The target was a dinitrogenase iron-molybdenum cofactor biosynthesis protein from Bacteroidales: MKVAITSSGKELTSLPDKRFGRCNYFVIYDTENDSVEVVDNPNRDHNEGAGPAAVQLIASKGAGKIITGHLGDKAATVAKRLGMEMTPLDDNQRSVEEVIQMIRQNN

The starting binder was a nanobody (VHH), numbered here sequentially rather than by an antibody scheme: QVQLQESGGGLVQAGGSLRLSCAASGSTLANASTGWYRQAPGKQREFVAISLPGRIVYAGSVKGRFTISRDNAKNTVYLQMNSLEPEDTAVYYCNVVAGTVIYWGQGTQVTVSA

The site was largely helical. At its centre, target Gln56 formed hydrogen bonds with binder Ser33 (CDR1), Tyr37 (framework) and Asn95 (CDR3). CDR2 lay against target Ala59, Ser60, Arg81 and Leu82, while CDR3 reached target Val39 and Pro42. All structures and outcomes were computed by a prediction model, and none was confirmed experimentally. Each round mutated the best design so far, termed the reference.

Round 1 changed binder Val57 to Leu in CDR2 and Asn95 to Gly in CDR3. Val57 had rested on target Arg81 and Leu82, and Asn95 had bonded to target Gln56. Predicted affinity fell sharply, and the reference was retained. The variant could not be placed reliably on the target. Loss of the asparagine amide or crowding by leucine could have been responsible.

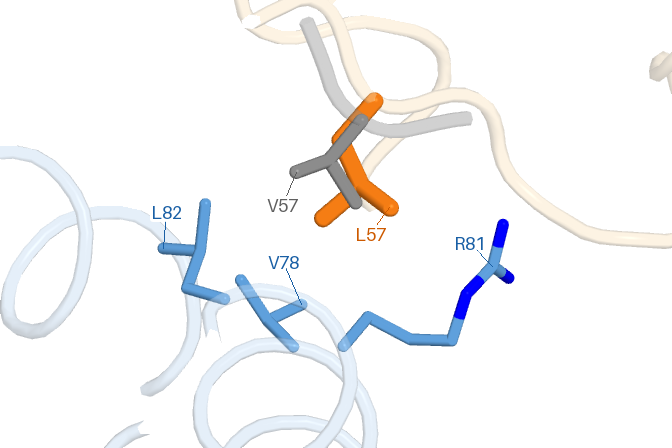
Binder Val57 to Leu beside target Val78, Arg81 and Leu82, with the old side chain gray, the new one orange and target residues blue. Here and below, any dashes link polar atoms that lie close in one sampled model; the text counts only contacts that most of the models share.

Round 2 changed Leu52 to Ala and Arg55 to Asn in CDR2. Leu52 had covered target Ala59, Ser60 and Leu82, while Arg55 had contacted that leucine and hydrogen-bonded to its backbone. The effect on predicted binding was negative, and the pair was dropped. Ala52 only grazed target Leu82, and Asn55 touched it without the bond. New framework contacts with target Gly49 and Lys74 apparently did not offset the thinner CDR2 packing and lost bonds to target Glu48 and Arg81.

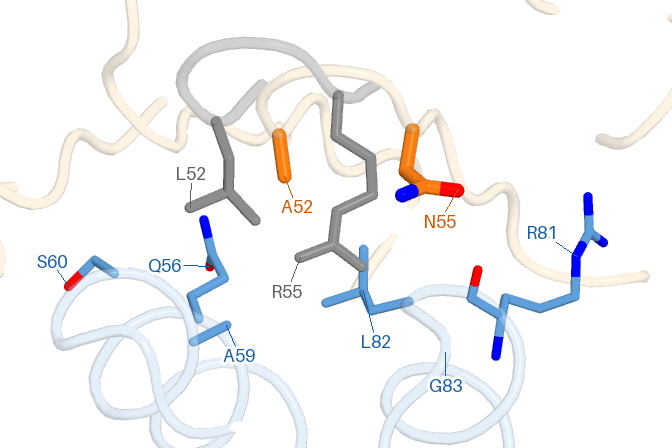
Binder Leu52 to Ala and Arg55 to Asn near target Ala59, Ser60 and Leu82.

Round 3 changed Ser33 to Ala in CDR1 and Ile50 to Val in CDR2. Both had engaged target Gln56, the serine by hydrogen bonding and the isoleucine by packing. The outcome was a large predicted loss of binding, so neither was kept. No dependable binding mode emerged, possibly because both mutations withdrew support from the same glutamine.

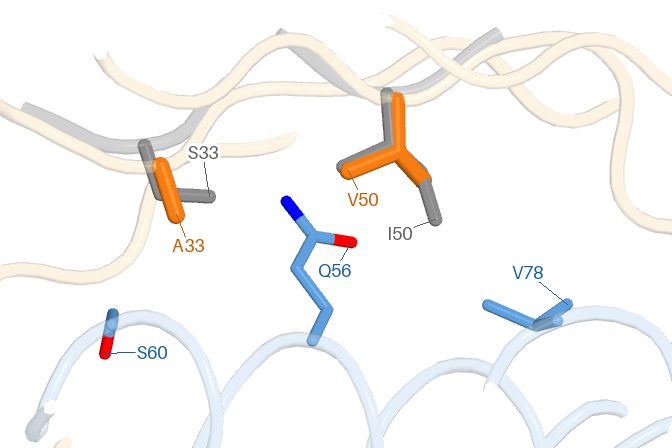
Binder Ser33 to Ala and Ile50 to Val near target Gln56, Ser60 and Val78.

Round 4 changed binder Ser33 to Tyr and, in CDR3, Thr100 to Trp. Ser33 had bonded to target Gln56, and Thr100 had touched target Val39. The pair greatly weakened modelled binding and was discarded. Tyr33 bonded to the backbone of target Ala59 instead, while Trp100 spread over target Ile28, Val39, Leu57 and Lys61 and bonded to Glu37. This broader coverage seemingly could not repay the lost Gln56 bond and the separation of binder Leu52 from target Ala59 and Ser60.

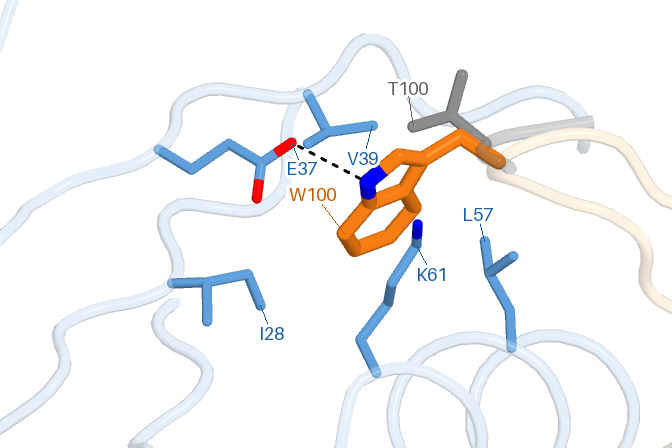
Binder Thr100 to Trp among target Ile28, Glu37, Val39, Leu57 and Lys61.

Round 5 changed binder Leu52 to Val and Val57 to Ala. Both had contacted target Leu82, with the former also on target Ala59 and Ser60 and the latter on Arg81. The variant was predicted to be affinity-enhancing and became the reference. Val52 kept target Ala59, and Ala57 kept both its partners. Binder Ser33 gained contact with target Ser60 and binder Arg55 bonded to the backbone of target Ala63, although binder Trp104 left target Ala53. Smaller nonpolar side chains may have let CDR2 settle more closely.

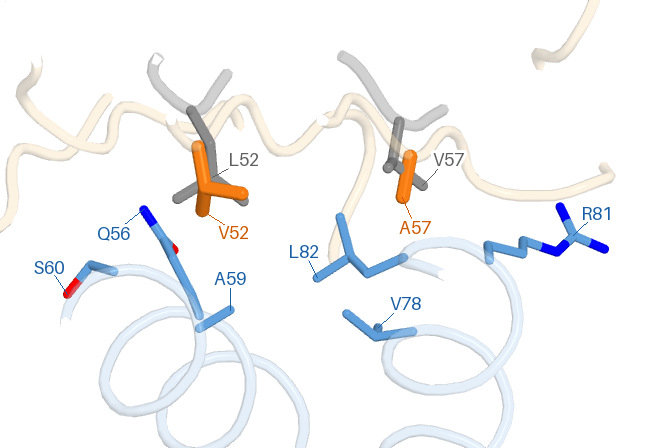
Binder Leu52 to Val and Val57 to Ala near target Ala59, Arg81 and Leu82.

Round 6 changed Tyr58 to Asp and Ala59 to Arg in the binder's CDR2. The tyrosine backbone had bonded to target Arg81, which the alanine only brushed. Computed affinity dropped steeply, and the reference stood. Asp58 kept the backbone bond and added a salt bridge to target Arg81, while Arg59 found no stable partner. These contacts did not explain the loss.

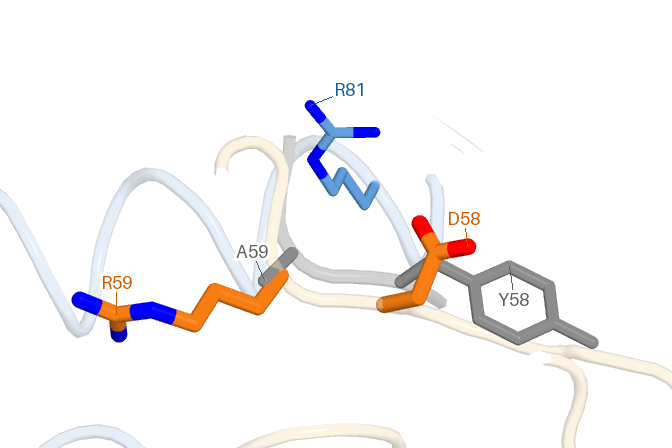
Binder Tyr58 to Asp and Ala59 to Arg beside target Arg81.

Round 7 changed binder Ser33 to Ala and Arg55 to Leu. Ser33 had engaged target Gln56 and Ser60, and Arg55 had bonded to the target backbone at Ala63 and Leu82. The predicted effect on binding was strongly negative, and both were rejected. The complex could not be modelled with confidence, plausibly because neither new side chain could form hydrogen bonds.

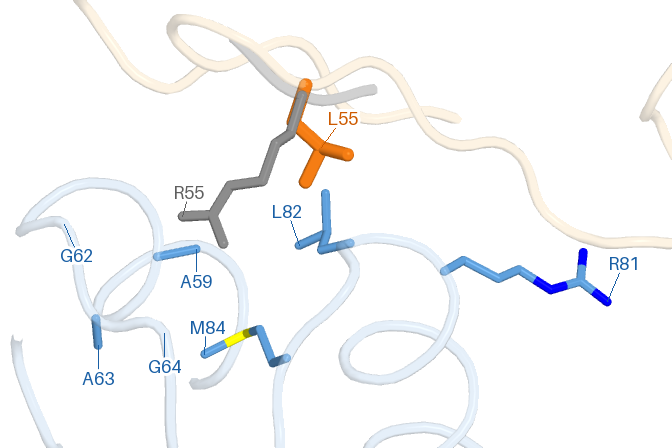
Binder Arg55 to Leu, overlaid on the earlier design's pose, near target Ala63 and Leu82.

Round 8 changed Ile50 to Arg and Ile56 to Val in the binder's CDR2. Ile50 had leaned on target Gln56, whereas Ile56 had scarcely reached target Arg81 and Leu82. The result was a large loss of computed binding, leaving the reference unchanged. The variant's position was uncertain. A long, charged side chain at a nonpolar packing position seemed the likelier cause, though it was not tested alone.

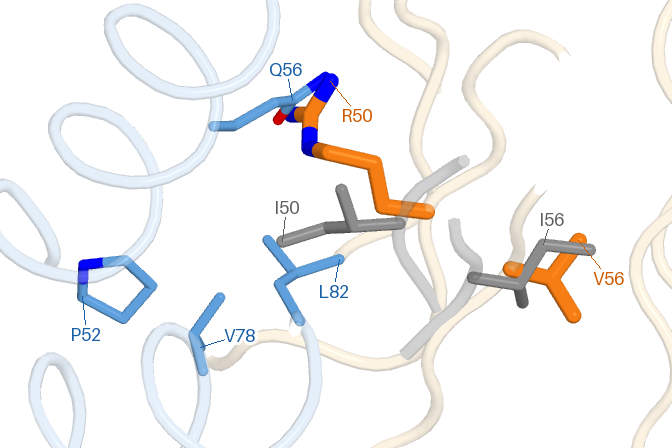
Binder Ile50 to Arg and Ile56 to Val, overlaid on the earlier design's pose, near target Pro52, Gln56, Val78 and Leu82.

Round 9 changed binder Ala57 to Tyr and, in CDR3, Val97 to Ser. Ala57 had sat against target Arg81 and Leu82, and Val97 against target Gln56 and Ser60. The mutations severely weakened predicted binding and were not adopted. No reliable arrangement was found. Tyrosine may have been too bulky, and serine may have given up useful nonpolar packing.

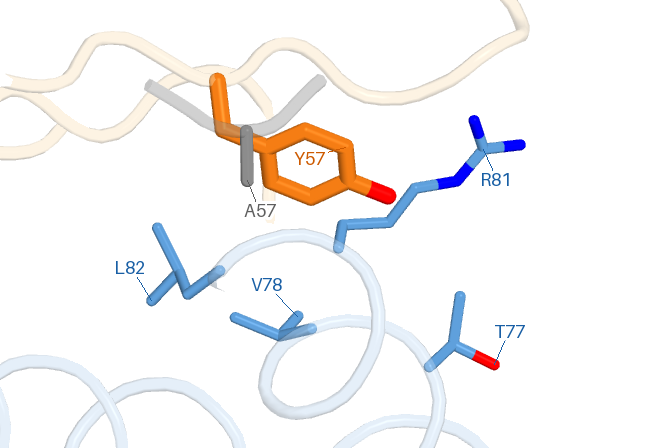
Binder Ala57 to Tyr near target Thr77, Val78, Arg81 and Leu82.

Round 10 changed Gly35 to Tyr in CDR1 and Asn95 to Gly in CDR3. Gly35 had lightly touched target Gln56, to which Asn95 was bonded. The variant was computed to be strongly affinity-reducing and was set aside. As in round 1, a design lacking Asn95 had no clear placement, which suggested that its bond mattered, although the added ring could also have obstructed the site.

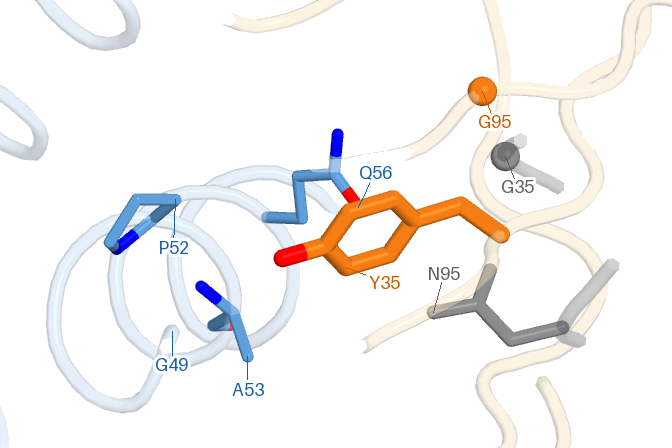
Binder Gly35 to Tyr and Asn95 to Gly near target Pro52, Ala53 and Gln56.

Round 11 changed binder Arg55 to Lys and Thr100 to Asn. Arg55 had bonded to the target backbone at Ala63 and Leu82, and Thr100 had rested on target Val39. Predicted affinity rose, and the variant became the reference. Lys55 lay against target Leu82 without the backbone bonds, while Asn100 kept target Val39 and added a hydrogen bond to Lys61. The amide's longer polar reach offered a plausible explanation, but the two contributions were not separated.

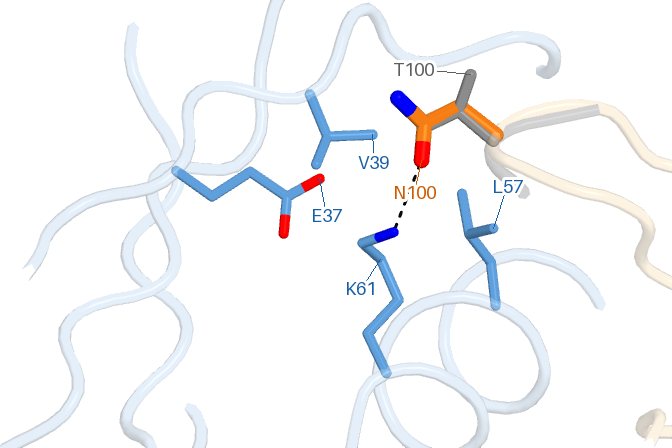
Binder Thr100 to Asn near target Glu37, Val39 and Lys61.

Round 12 changed Pro53 to Phe and Tyr58 to Trp in CDR2. Pro53 had made no consistent contact, and the Tyr58 backbone had bonded to target Arg81. The effect on modelled binding was positive, and both were carried forward. Phe53 packed against target Ser60, whereas Trp58 held no lasting contact. Binder Tyr37 gained packing and a hydrogen bond at target Ala53, and binder Ile50 reached target Pro52. The gain may have reflected both the new aromatic contact and a closer overall fit.

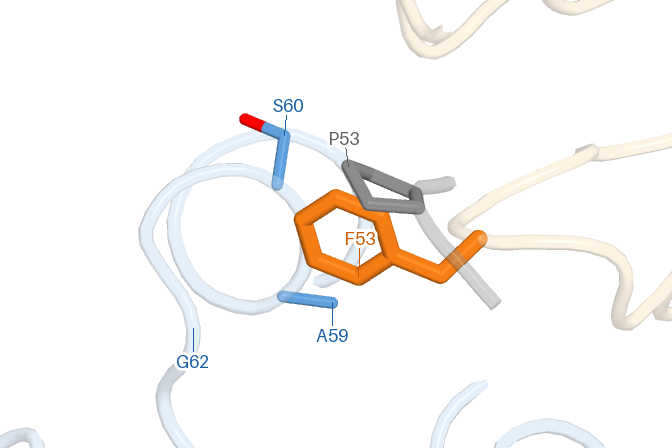
Binder Pro53 to Phe near target Ala59, Ser60 and Gly62.

Round 13 changed Thr34 to Tyr in CDR1 and Asn100 to Ile in CDR3. Thr34 had skimmed target Gln56, while Asn100 by then bonded to both target Glu37 and Lys61 and touched Val39. The outcome was a predicted loss of binding, and the reference was kept. Tyr34 remained marginal, and Ile100 retained only target Val39. Isoleucine's inability to bond with the charged pair was the probable cause.

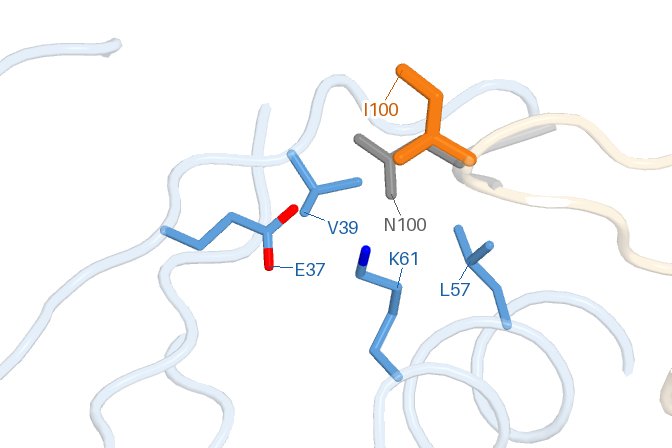
Binder Asn100 to Ile near target Glu37, Val39 and Lys61.

Round 14 changed binder Ile50 to Gly and Phe53 to Arg. Ile50 had contacted target Pro52, Gln56 and Val78, and Phe53 had covered target Ser60. The pair weakened computed binding and was dropped. Gly50 lost steady contact, and Arg53 lay against target Gly62. Binder Ser33 switched to the backbone of target Gln56, and binder Asn100 lost its bond to target Glu37. Removing isoleucine probably left a gap that extra packing by binder Tyr37 did not make good.

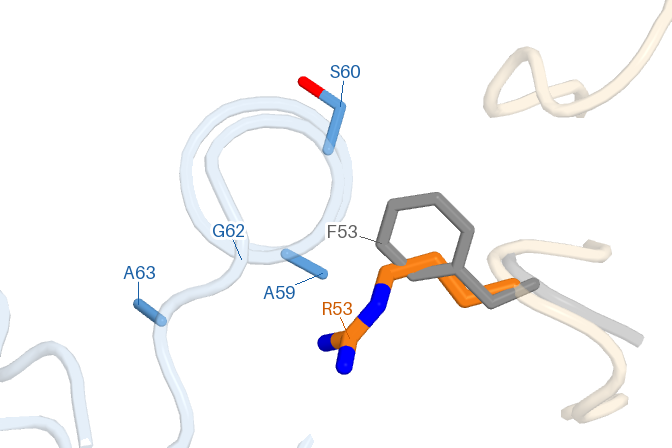
Binder Phe53 to Arg near target Ala59, Ser60, Gly62 and Ala63.

Round 15 changed binder Ser33 to Ile and Val97 to His. Ser33 had bonded to target Gln56, and Val97 had fitted against target Gln56, Leu57 and Ser60. The prediction classed the variant as strongly affinity-reducing, and it was rejected. No trustworthy complex was obtained, perhaps because the hydroxyl was gone and both larger side chains crowded the target helix.

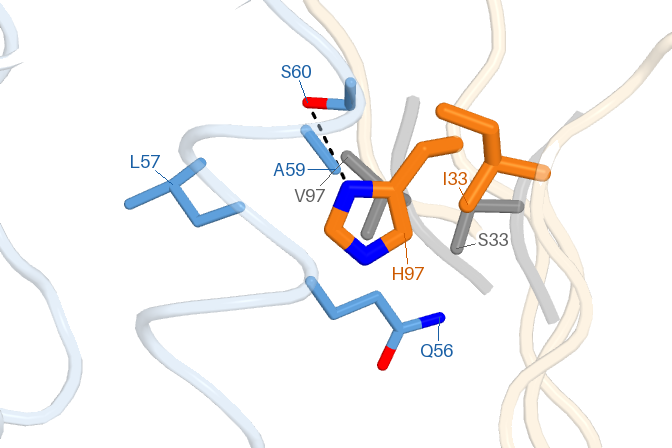
Binder Val97 to His and Ser33 to Ile near target Gln56, Leu57 and Ser60.

Round 16 changed Gly54 to Thr and Ile56 to Phe in CDR2. Gly54 had lacked a stable partner, and Ile56 had only brushed target Arg81 and Leu82. Expected affinity went down, and the reference remained. Neither new residue engaged the target further, while binder Ile50 lost packing with target Pro52 and binder Asn100 with target Lys61. An indirect effect was plausible, since replacing glycine can alter a loop's shape.

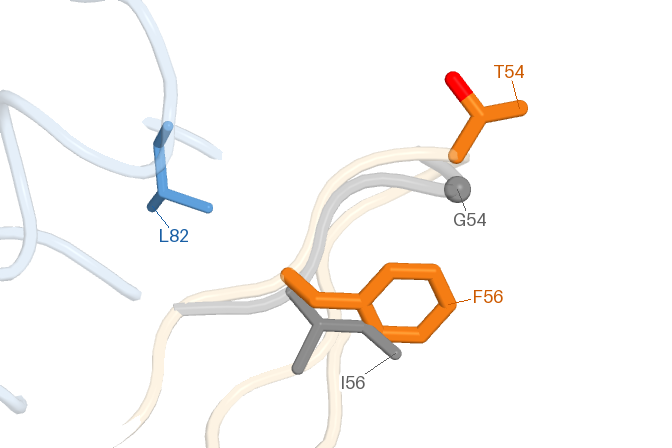
Binder Ile56 to Phe and Gly54 to Thr beside target Leu82.

Round 17 changed binder Ser33 to Ala and Lys55 to Leu. Ser33 had bonded to target Gln56, and Lys55 had lain on target Leu82. The effect on predicted binding was strongly negative, and neither was kept. Ala33 touched target Ser60 and bonded to Gln56 through its own backbone, while Leu55 stayed on target Leu82. Bonds from binder Gln39 to target Glu48 and binder Asn100 to target Glu37 disappeared. Losing the hydroxyl, the positive charge or both may have shifted the wider interface.

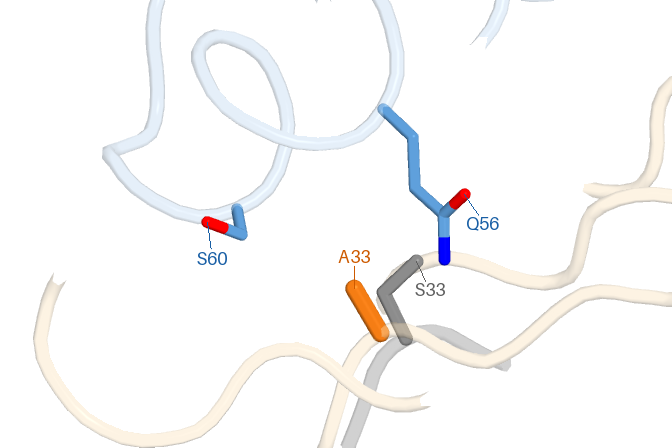
Binder Ser33 to Ala near target Gln56 and Ser60.

The best design came from round 12 and was predicted, with a confident interface, to bind far better than the start. It carried Leu52 to Val, Pro53 to Phe, Arg55 to Lys, Val57 to Ala, Tyr58 to Trp and Thr100 to Asn: QVQLQESGGGLVQAGGSLRLSCAASGSTLANASTGWYRQAPGKQREFVAISVFGKIAWAGSVKGRFTISRDNAKNTVYLQMNSLEPEDTAVYYCNVVAGNVIYWGQGTQVTVSA

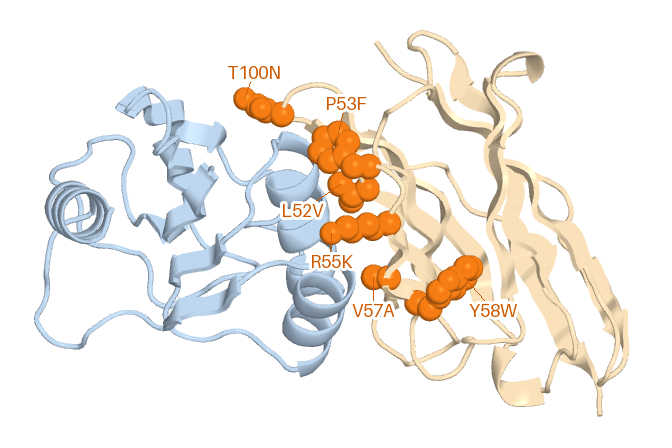
The whole final complex, with the target pale blue, the binder pale orange and side chains differing from the start as orange spheres.

Because mutations came in pairs, individual preferences remained inferences. The predictions favored a polar core of binder Ser33, Tyr37 and Asn95 bonded to target Gln56, flanked by nonpolar binder Ile50 and Val97. Binder Gln39, Phe47 and Ile102 supplied further contacts but were never varied. In CDR2, the predictions favored compact Val52 and Ala57 against target Leu82, aromatic Phe53 on target Ser60, and a long, positive side chain at position 55. At binder position 100, they favored an amide able to bond with target Glu37 and Lys61. They disfavored every variant that replaced binder Ser33, Ile50, Asn95 or Val97, enlarged position 57 beyond valine, or made position 55 or 100 hydrophobic, even when new contacts appeared.